# Changes to a minibinder against a Xenorhabdus DUF2591 protein

The target is a DUF2591 domain-containing protein from Xenorhabdus.

Target sequence: MKIKTSELTGRALDWAVCLAIGGTANADNTVIIPPNGVYCLLSNGAGDFTPTTNWSQSGELIERYKVKFEHSVHIWFASCKRGMLALGRTPQIAICRAVVTAQLGDEVDIPDELVEGV

Starting binder sequence: QYSLEQALYLVLKGKNGFSSELARAFRAAVKRSVKDPEIAERFIEVYEQGRKASKSMREAYKVRIEELIEKRLELQQ

In silico complex, binder last:
Amino acid sequence: MKIKTSELTGRALDWAVCLAIGGTANADNTVIIPPNGVYCLLSNGAGDFTPTTNWSQSGELIERYKVKFEHSVHIWFASCKRGMLALGRTPQIAICRAVVTAQLGDEVDIPDELVEGV
Amino acid sequence: QYSLEQALYLVLKGKNGFSSELARAFRAAVKRSVKDPEIAERFIEVYEQGRKASKSMREAYKVRIEELIEKRLELQQ
Repeated sequence: MKIKTSELTGRALDWAVCLAIGGTANADNTVIIPPNGVYCLLSNGAGDFTPTTNWSQSGELIERYKVKFEHSVHIWFASCKRGMLALGRTPQIAICRAVVTAQLGDEVDIPDELVEGV
Repeated sequence: QYSLEQALYLVLKGKNGFSSELARAFRAAVKRSVKDPEIAERFIEVYEQGRKASKSMREAYKVRIEELIEKRLELQQ
């Protein structure tokens, strides 16, 4: 299912990050693995690839993609490519959306199971 | 043209927030990106209220814009 990057949340956003950093999915899109092979994410939402909630994993994105981010009263802005700005409730979400936007653009194909917990 | 995120940044952090120069760009960005018509109309309404407000009241309208952003994020469109 194609989803706007700005609307991605949770494990769907984690999947999109894995794609953005060069991760590989199996033929039926039931598992995706990042390039270092250390983590995984399943289409049912299981797995330890969690950059949207894990600072160690989002920190790696900051370093690799030179992400800047900035707090406003209740929201976070992030960017890693000029003219492409993302926002999120948490800094990790904003950072992840910024990386996905820069690498994959404004829409991403996500397994249907991850969209709204299908 | 501006994404919704760029337009919001200019309103909240830019020196020309709530300006007439930004008004058409903000309205266009909201209409392109906010699918819920009630939320979209509320963004535009709050922006126009901020544009007509005194400089001292504009900070209050920035807070209302952020409340709408939070609501949009919660609804996930």

All structures and effects on binding described here are computed predictions, and none has been measured.

## K13->Y + E66->D

The candidate K13->Y + E66->D is a poorer predicted binder than the starting design, which remains the template. It replaces a positive charge in binder helix 1 with an aromatic ring and shortens an acid in helix 4. Neither design has a reliable placement on the target, so contacts cannot explain the decline.

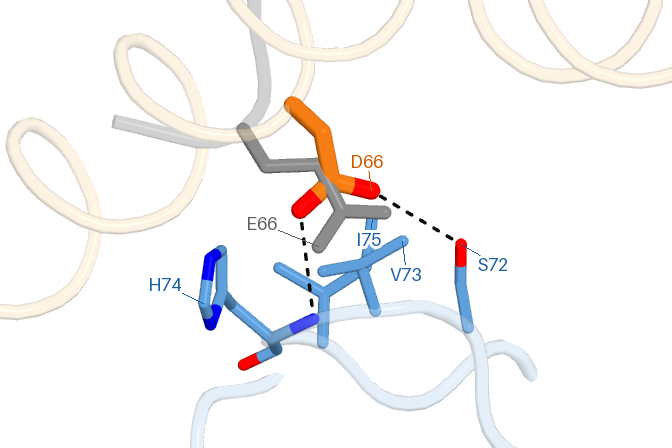
E66->D near target S72, V73, H74 and I75, with the old side chain in gray, the new one in orange and target residues in blue. Dashes in these pictures mark polar contacts in a single prediction; the description keeps to bonds found in a majority of the models.

## Y9->H + Q76->S

With Y9->H + Q76->S, predicted affinity is essentially unchanged. Both side chains, in helices 1 and 4 respectively, become smaller and can still form hydrogen bonds. The binding mode stays unresolved, and the template is kept.

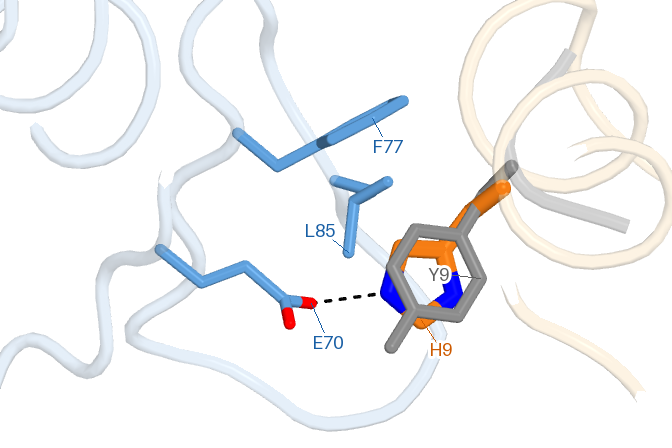
Y9->H with target E70, F77 and L85.

## E66->R

E66->R is expected to reduce affinity and is not adopted. It reverses a charge on helix 4, but without a dependable pose before or after, the loss cannot be traced to a target residue.

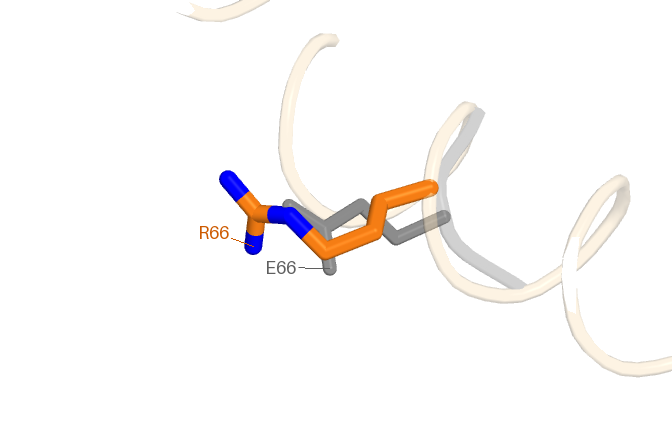
E66->R, with the old binder laid onto the new pose and no target residue near enough to draw.

## E5->A

E5->A leaves the modelled interface about as it was. Trimming this helix 1 acid to a methyl group does not settle the binder on the target, and the template retains E5.

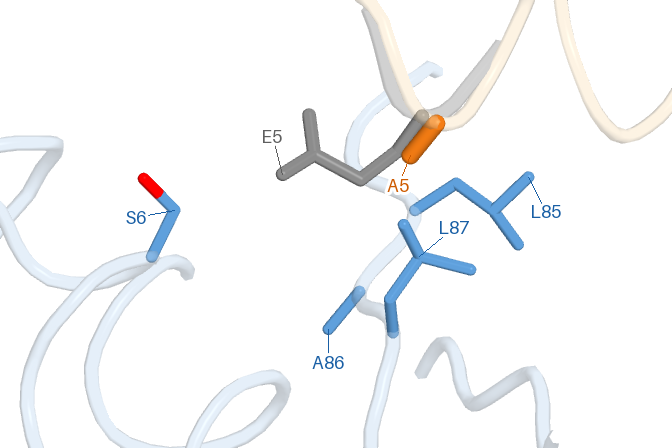
E5->A with target S6, L85, A86 and L87.

## K13->N + E67->R + I69->L + L73->V

Together, K13->N + E67->R + I69->L + L73->V are predicted to destabilize the complex. Helix 1 loses a positive charge, while helix 4 has one charge reversed and two aliphatic side chains reshaped. The pose remains uncertain, no single change can be blamed, and all are discarded.

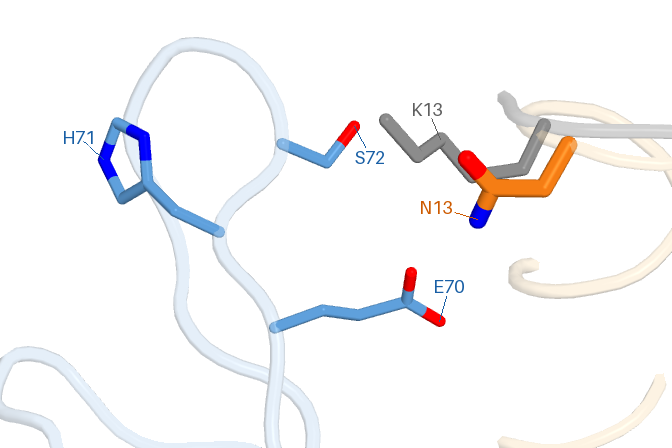
K13->N with target E70, H71 and S72.

## E5->M + E66->N

For E5->M + E66->N, the modelled interface deteriorates. Two binder acids become neutral, one a flexible hydrophobic chain and the other an amide. There are still no trustworthy contacts to interpret, and the template stands.

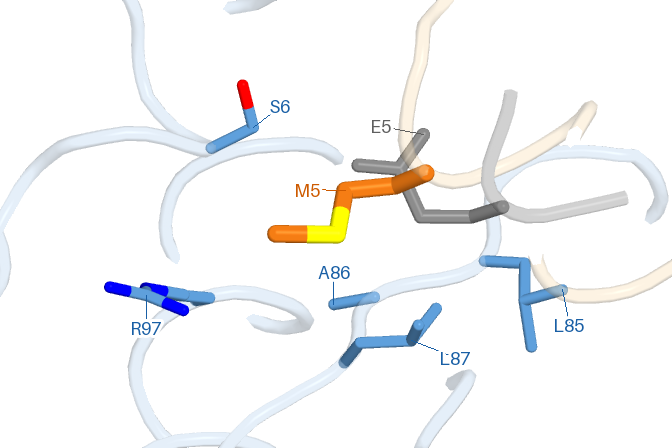
E5->M with target S6, L85, A86, L87 and R97.

## L8->S

L8->S gives a poorer predicted binder and is dropped. Serine removes hydrophobic surface from helix 1, which might matter for folding or for binding, but the unresolved pose cannot distinguish these possibilities.

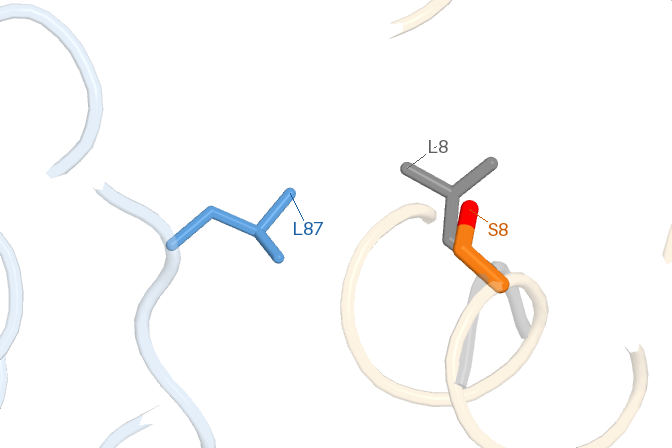
L8->S with target L87.

## E70->F + Q76->L

With E70->F + Q76->L, the modelled interface improves, and this candidate becomes the template. The previously unplaced binder now adopts a defined pose. On helix 4, F70 rests against target H74 and R89, while L76 contacts target E7 and forms a backbone hydrogen bond to target T9.

An aromatic ring suits the flat faces of histidine and arginine side chains, and leucine can cover the aliphatic part of a glutamate. Added nonpolar surface plausibly anchors the helix, although the contributions of the two changes are not separated.

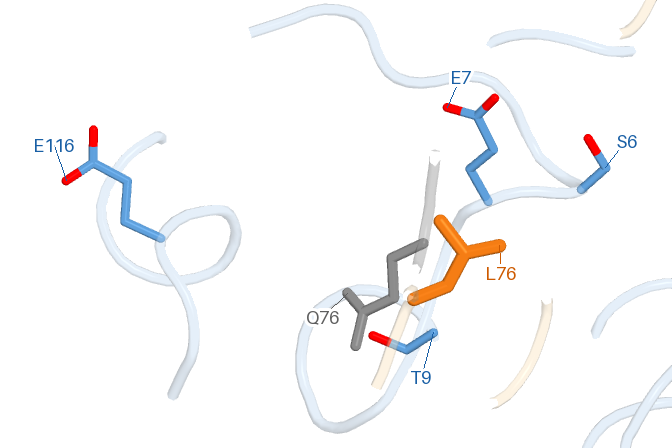
Q76->L with target S6, E7, T9 and E116.

## E5->F

E5->F is expected to reduce affinity sharply and is rejected. In the template, binder E5 lies against target L85, A86 and L87, whereas with phenylalanine the binder no longer docks reliably. The patch is hydrophobic, so the likely problem is shape: a rigid ring may not fit where a flexible glutamate does.

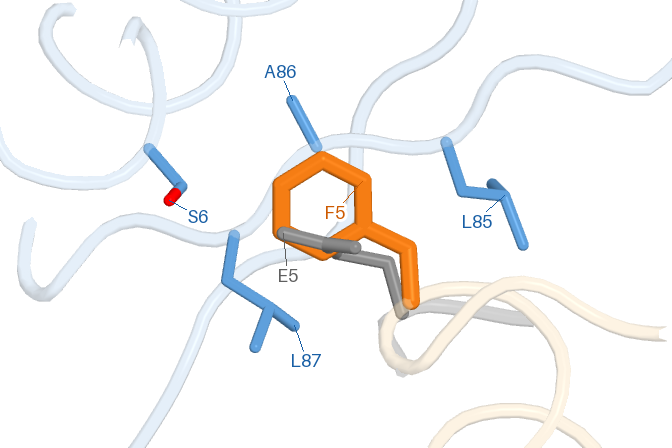
E5->F laid onto the earlier design's pose, with target S6, L85, A86 and L87.

## E66->D

E66->D, now made alone, is predicted to stabilize the complex substantially and is carried forward. Like glutamate, D66 hydrogen-bonds to target S72 and to the backbone of target V73 and H74, and packs along this loop. It also contacts target I75. Elsewhere, binder L8 meets target F77, binder V63 meets target V73, and binder K13 gains a hydrogen bond to the backbone of target H71.

The shorter acid probably preserves the polar network while letting the helices seat more closely. Its earlier pairing with K13->Y fared differently, which could reflect either the missing lysine or the absence of F70 and L76.

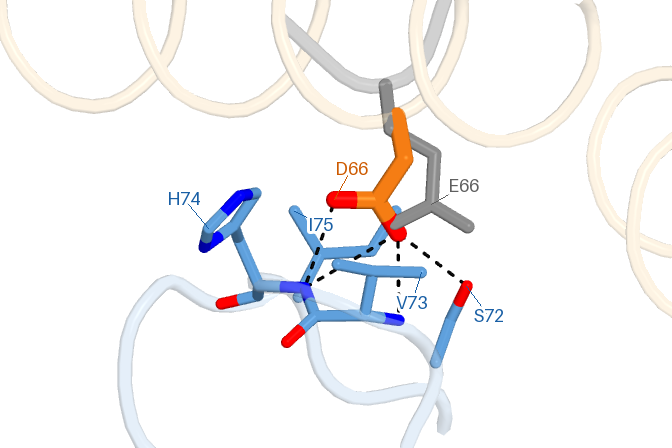
E66->D with target S72, V73, H74 and I75.

## E5->L + K35->F + F70->D + L73->D

The combination E5->L + K35->F + F70->D + L73->D yields a much poorer predicted binder with no defined pose, and the template is unchanged. Acids replace F70, which covered target H74, I75 and R89, and L73, which covered target I75, G88 and R89. Burying charges there is probably costly, even beside an arginine.

Leucine also puts a branched side chain against target L85 to L87. Removing binder K35, a loop residue close to the like charge of target K4, does not rescue the combination.

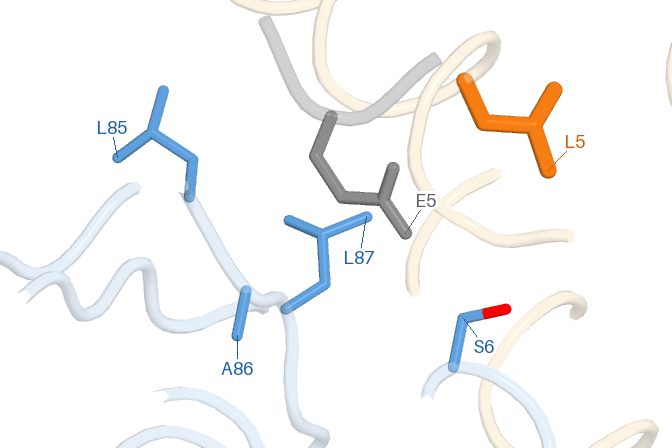
E5->L laid onto the earlier design's pose, with target S6, L85, A86 and L87.

## E67->D + I69->T + R72->W + L73->W

Under E67->D + I69->T + R72->W + L73->W, the modelled interface deteriorates markedly, so none of these helix 4 changes is kept. D67 turns a marginal contact with target H74 into a hydrogen bond, and T69 still touches target I75. R72 only grazed target E7, and W72 has no consistent partner. W73 contacts target L87 and R89 but gives up target I75 and G88.

Binder L12 gains target I75, but the K13 salt bridge to target E70 disappears, as does the packing of binder L8 on target F77 and binder V63 on target V73. The large indole at position 73 may wedge the surfaces apart, though its effect is not isolated.

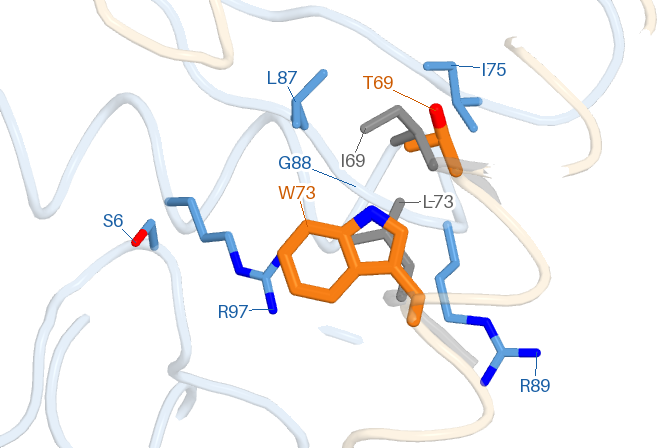
L73->W + I69->T with target S6, I75, L87, G88, R89 and R97.

## L8->V

L8->V is expected to enhance affinity and enters the template. Valine keeps the contact with target F77. Binder I69 and L73 now also reach target L87, while binder V63 leaves target V73. A smaller side chain that remains hydrophobic, unlike the earlier serine, may let helix 4 settle against the target's strands.

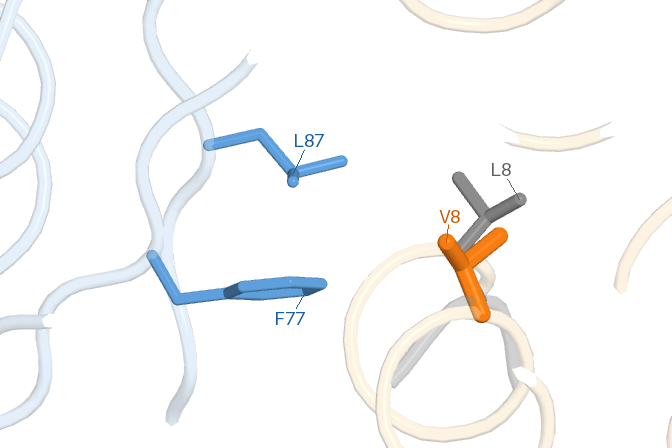
L8->V with target F77 and L87.

## I69->V + R72->Y

I69->V + R72->Y produces a better predicted binder, and both changes are retained. V69 keeps target I75 but loses the contact that isoleucine made with target L87. Neither arginine nor tyrosine at position 72 engages the target consistently. The contacts do not explain the gain.

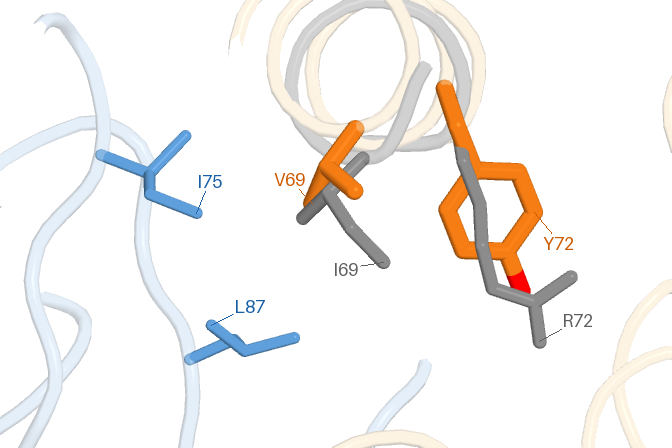
I69->V + R72->Y with target I75 and L87.

## D66->T

D66->T is predicted to destabilize the complex severely, and the template keeps its aspartate. D66 hydrogen-bonds to target S72 and H74 and to the backbone of target V73 and H74, whereas threonine merely rests against target V73 and I75.

The pose shifts, separating binder V8 from target F77, binder K13 from the backbone of target H71, and binder F70 from target H74. A hydroxyl apparently cannot replace a carboxylate that accepts hydrogen bonds around the loop and helps align both helices.

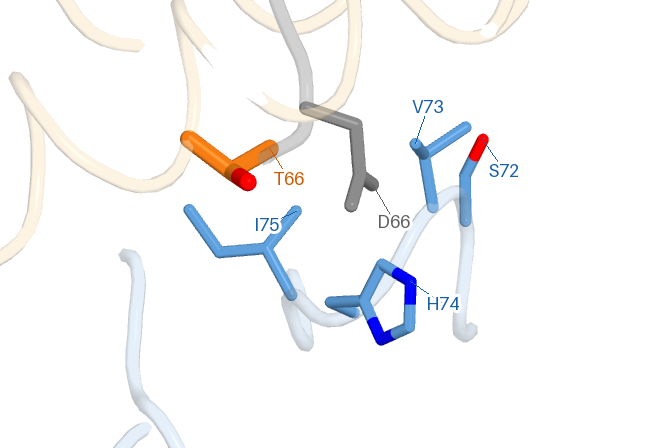
D66->T with target S72, V73, H74 and I75.

## E5->A + K31->E + F43->M + V46->T

The modelled interface for E5->A + K31->E + F43->M + V46->T improves, making this the template. A5 touches target L85, A86 and L87, as glutamate did. Binder L4 and V69 gain contact with target L87, while binder E74 leaves target R89. Position 31 in helix 2 and positions 43 and 46 in helix 3 have no persistent target contacts before or after.

Alanine plausibly fits the patch without bringing a charge to it. However, E5->A alone made no appreciable difference in the unplaced starting design, and the other changes may contribute indirectly.

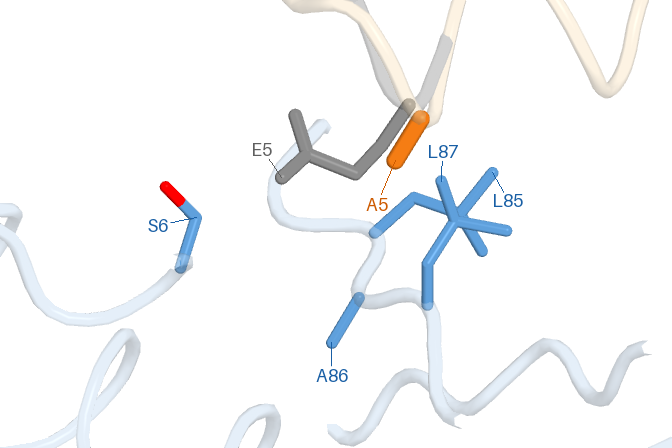
E5->A with target S6, L85, A86 and L87.

## L12->N + L73->Y

L12->N + L73->Y is expected to reduce affinity greatly and is set aside. N12 trades leucine's packing on target F77 for a hydrogen bond to target S72. Y73 keeps target L87 and reaches target R97, but abandons target I75, G88 and R89.

Binder V63 regains target V73, yet binder L4 loses target L87, and D66 loses its hydrogen bonds to target H74 and the backbone of target V73. Either the lost hydrophobic cover at position 12 or the bulk at 73 could be responsible.

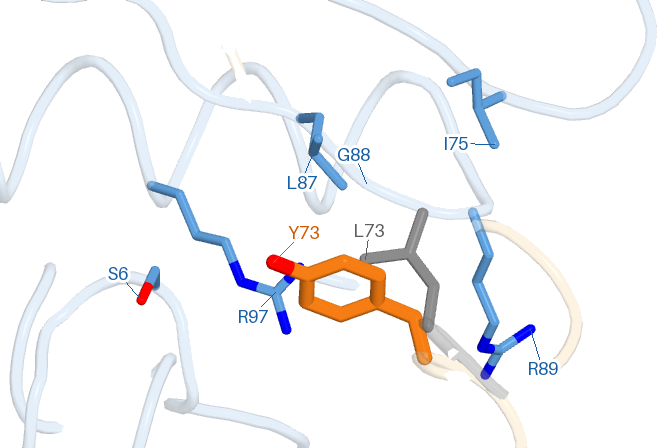
L73->Y with target S6, I75, L87, G88, R89 and R97.

## The resulting design and the target's preferences

The best design carries E5->A + L8->V + K31->E + F43->M + V46->T + E66->D + I69->V + E70->F + R72->Y + Q76->L. It is a far better predicted binder than the start, with a confidently modelled interface.

Final binder sequence: QYSLAQAVYLVLKGKNGFSSELARAFRAAVERSVKDPEIAERMIETYEQGRKASKSMREAYKVRIDELVFKYLELLQ

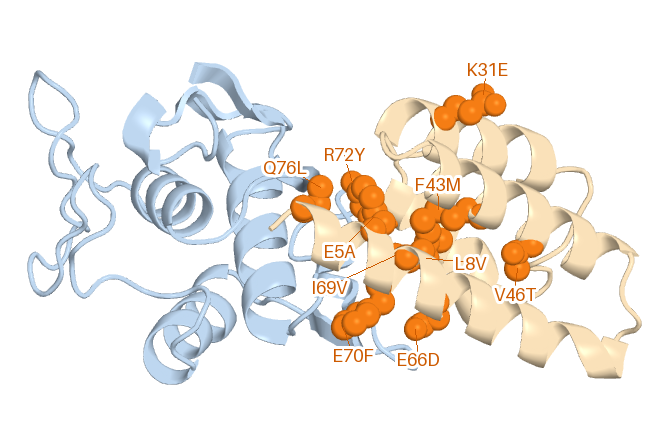
The final complex, with the target in pale blue, the binder in pale orange and side chains that differ from the start as orange spheres.

The predictions favor a binder whose helices 1 and 4 cover the hydrophobic surface around target I75, F77, L85 and L87 with compact nonpolar side chains. The preferred arrangement has A5 against target L85 to L87, V8 and L12 against target F77, L4 against target L87, and V69 and L73 across target I75 and L87. Larger rings are accommodated at binder F70, beside target H74 and R89, and at binder Y9, which lies on target F77 and L85 and hydrogen-bonds to target E70.

The clearest polar preference is for aspartate at binder position 66, facing the target loop from S72 to H74. It outperforms glutamate and threonine when changed alone in a docked template. Binder K13 complements it by pairing with target E70 and the backbone of target H71. At the periphery, binder L76 and K35 meet target E7 through packing and a salt bridge, respectively.

The predictions disfavor phenylalanine at binder position 5, serine at 8, and threonine or arginine at 66. Large aromatics at 73, acids at 70 and 73, and a polar residue at 12 also appear best avoided, although that evidence comes only from combined changes.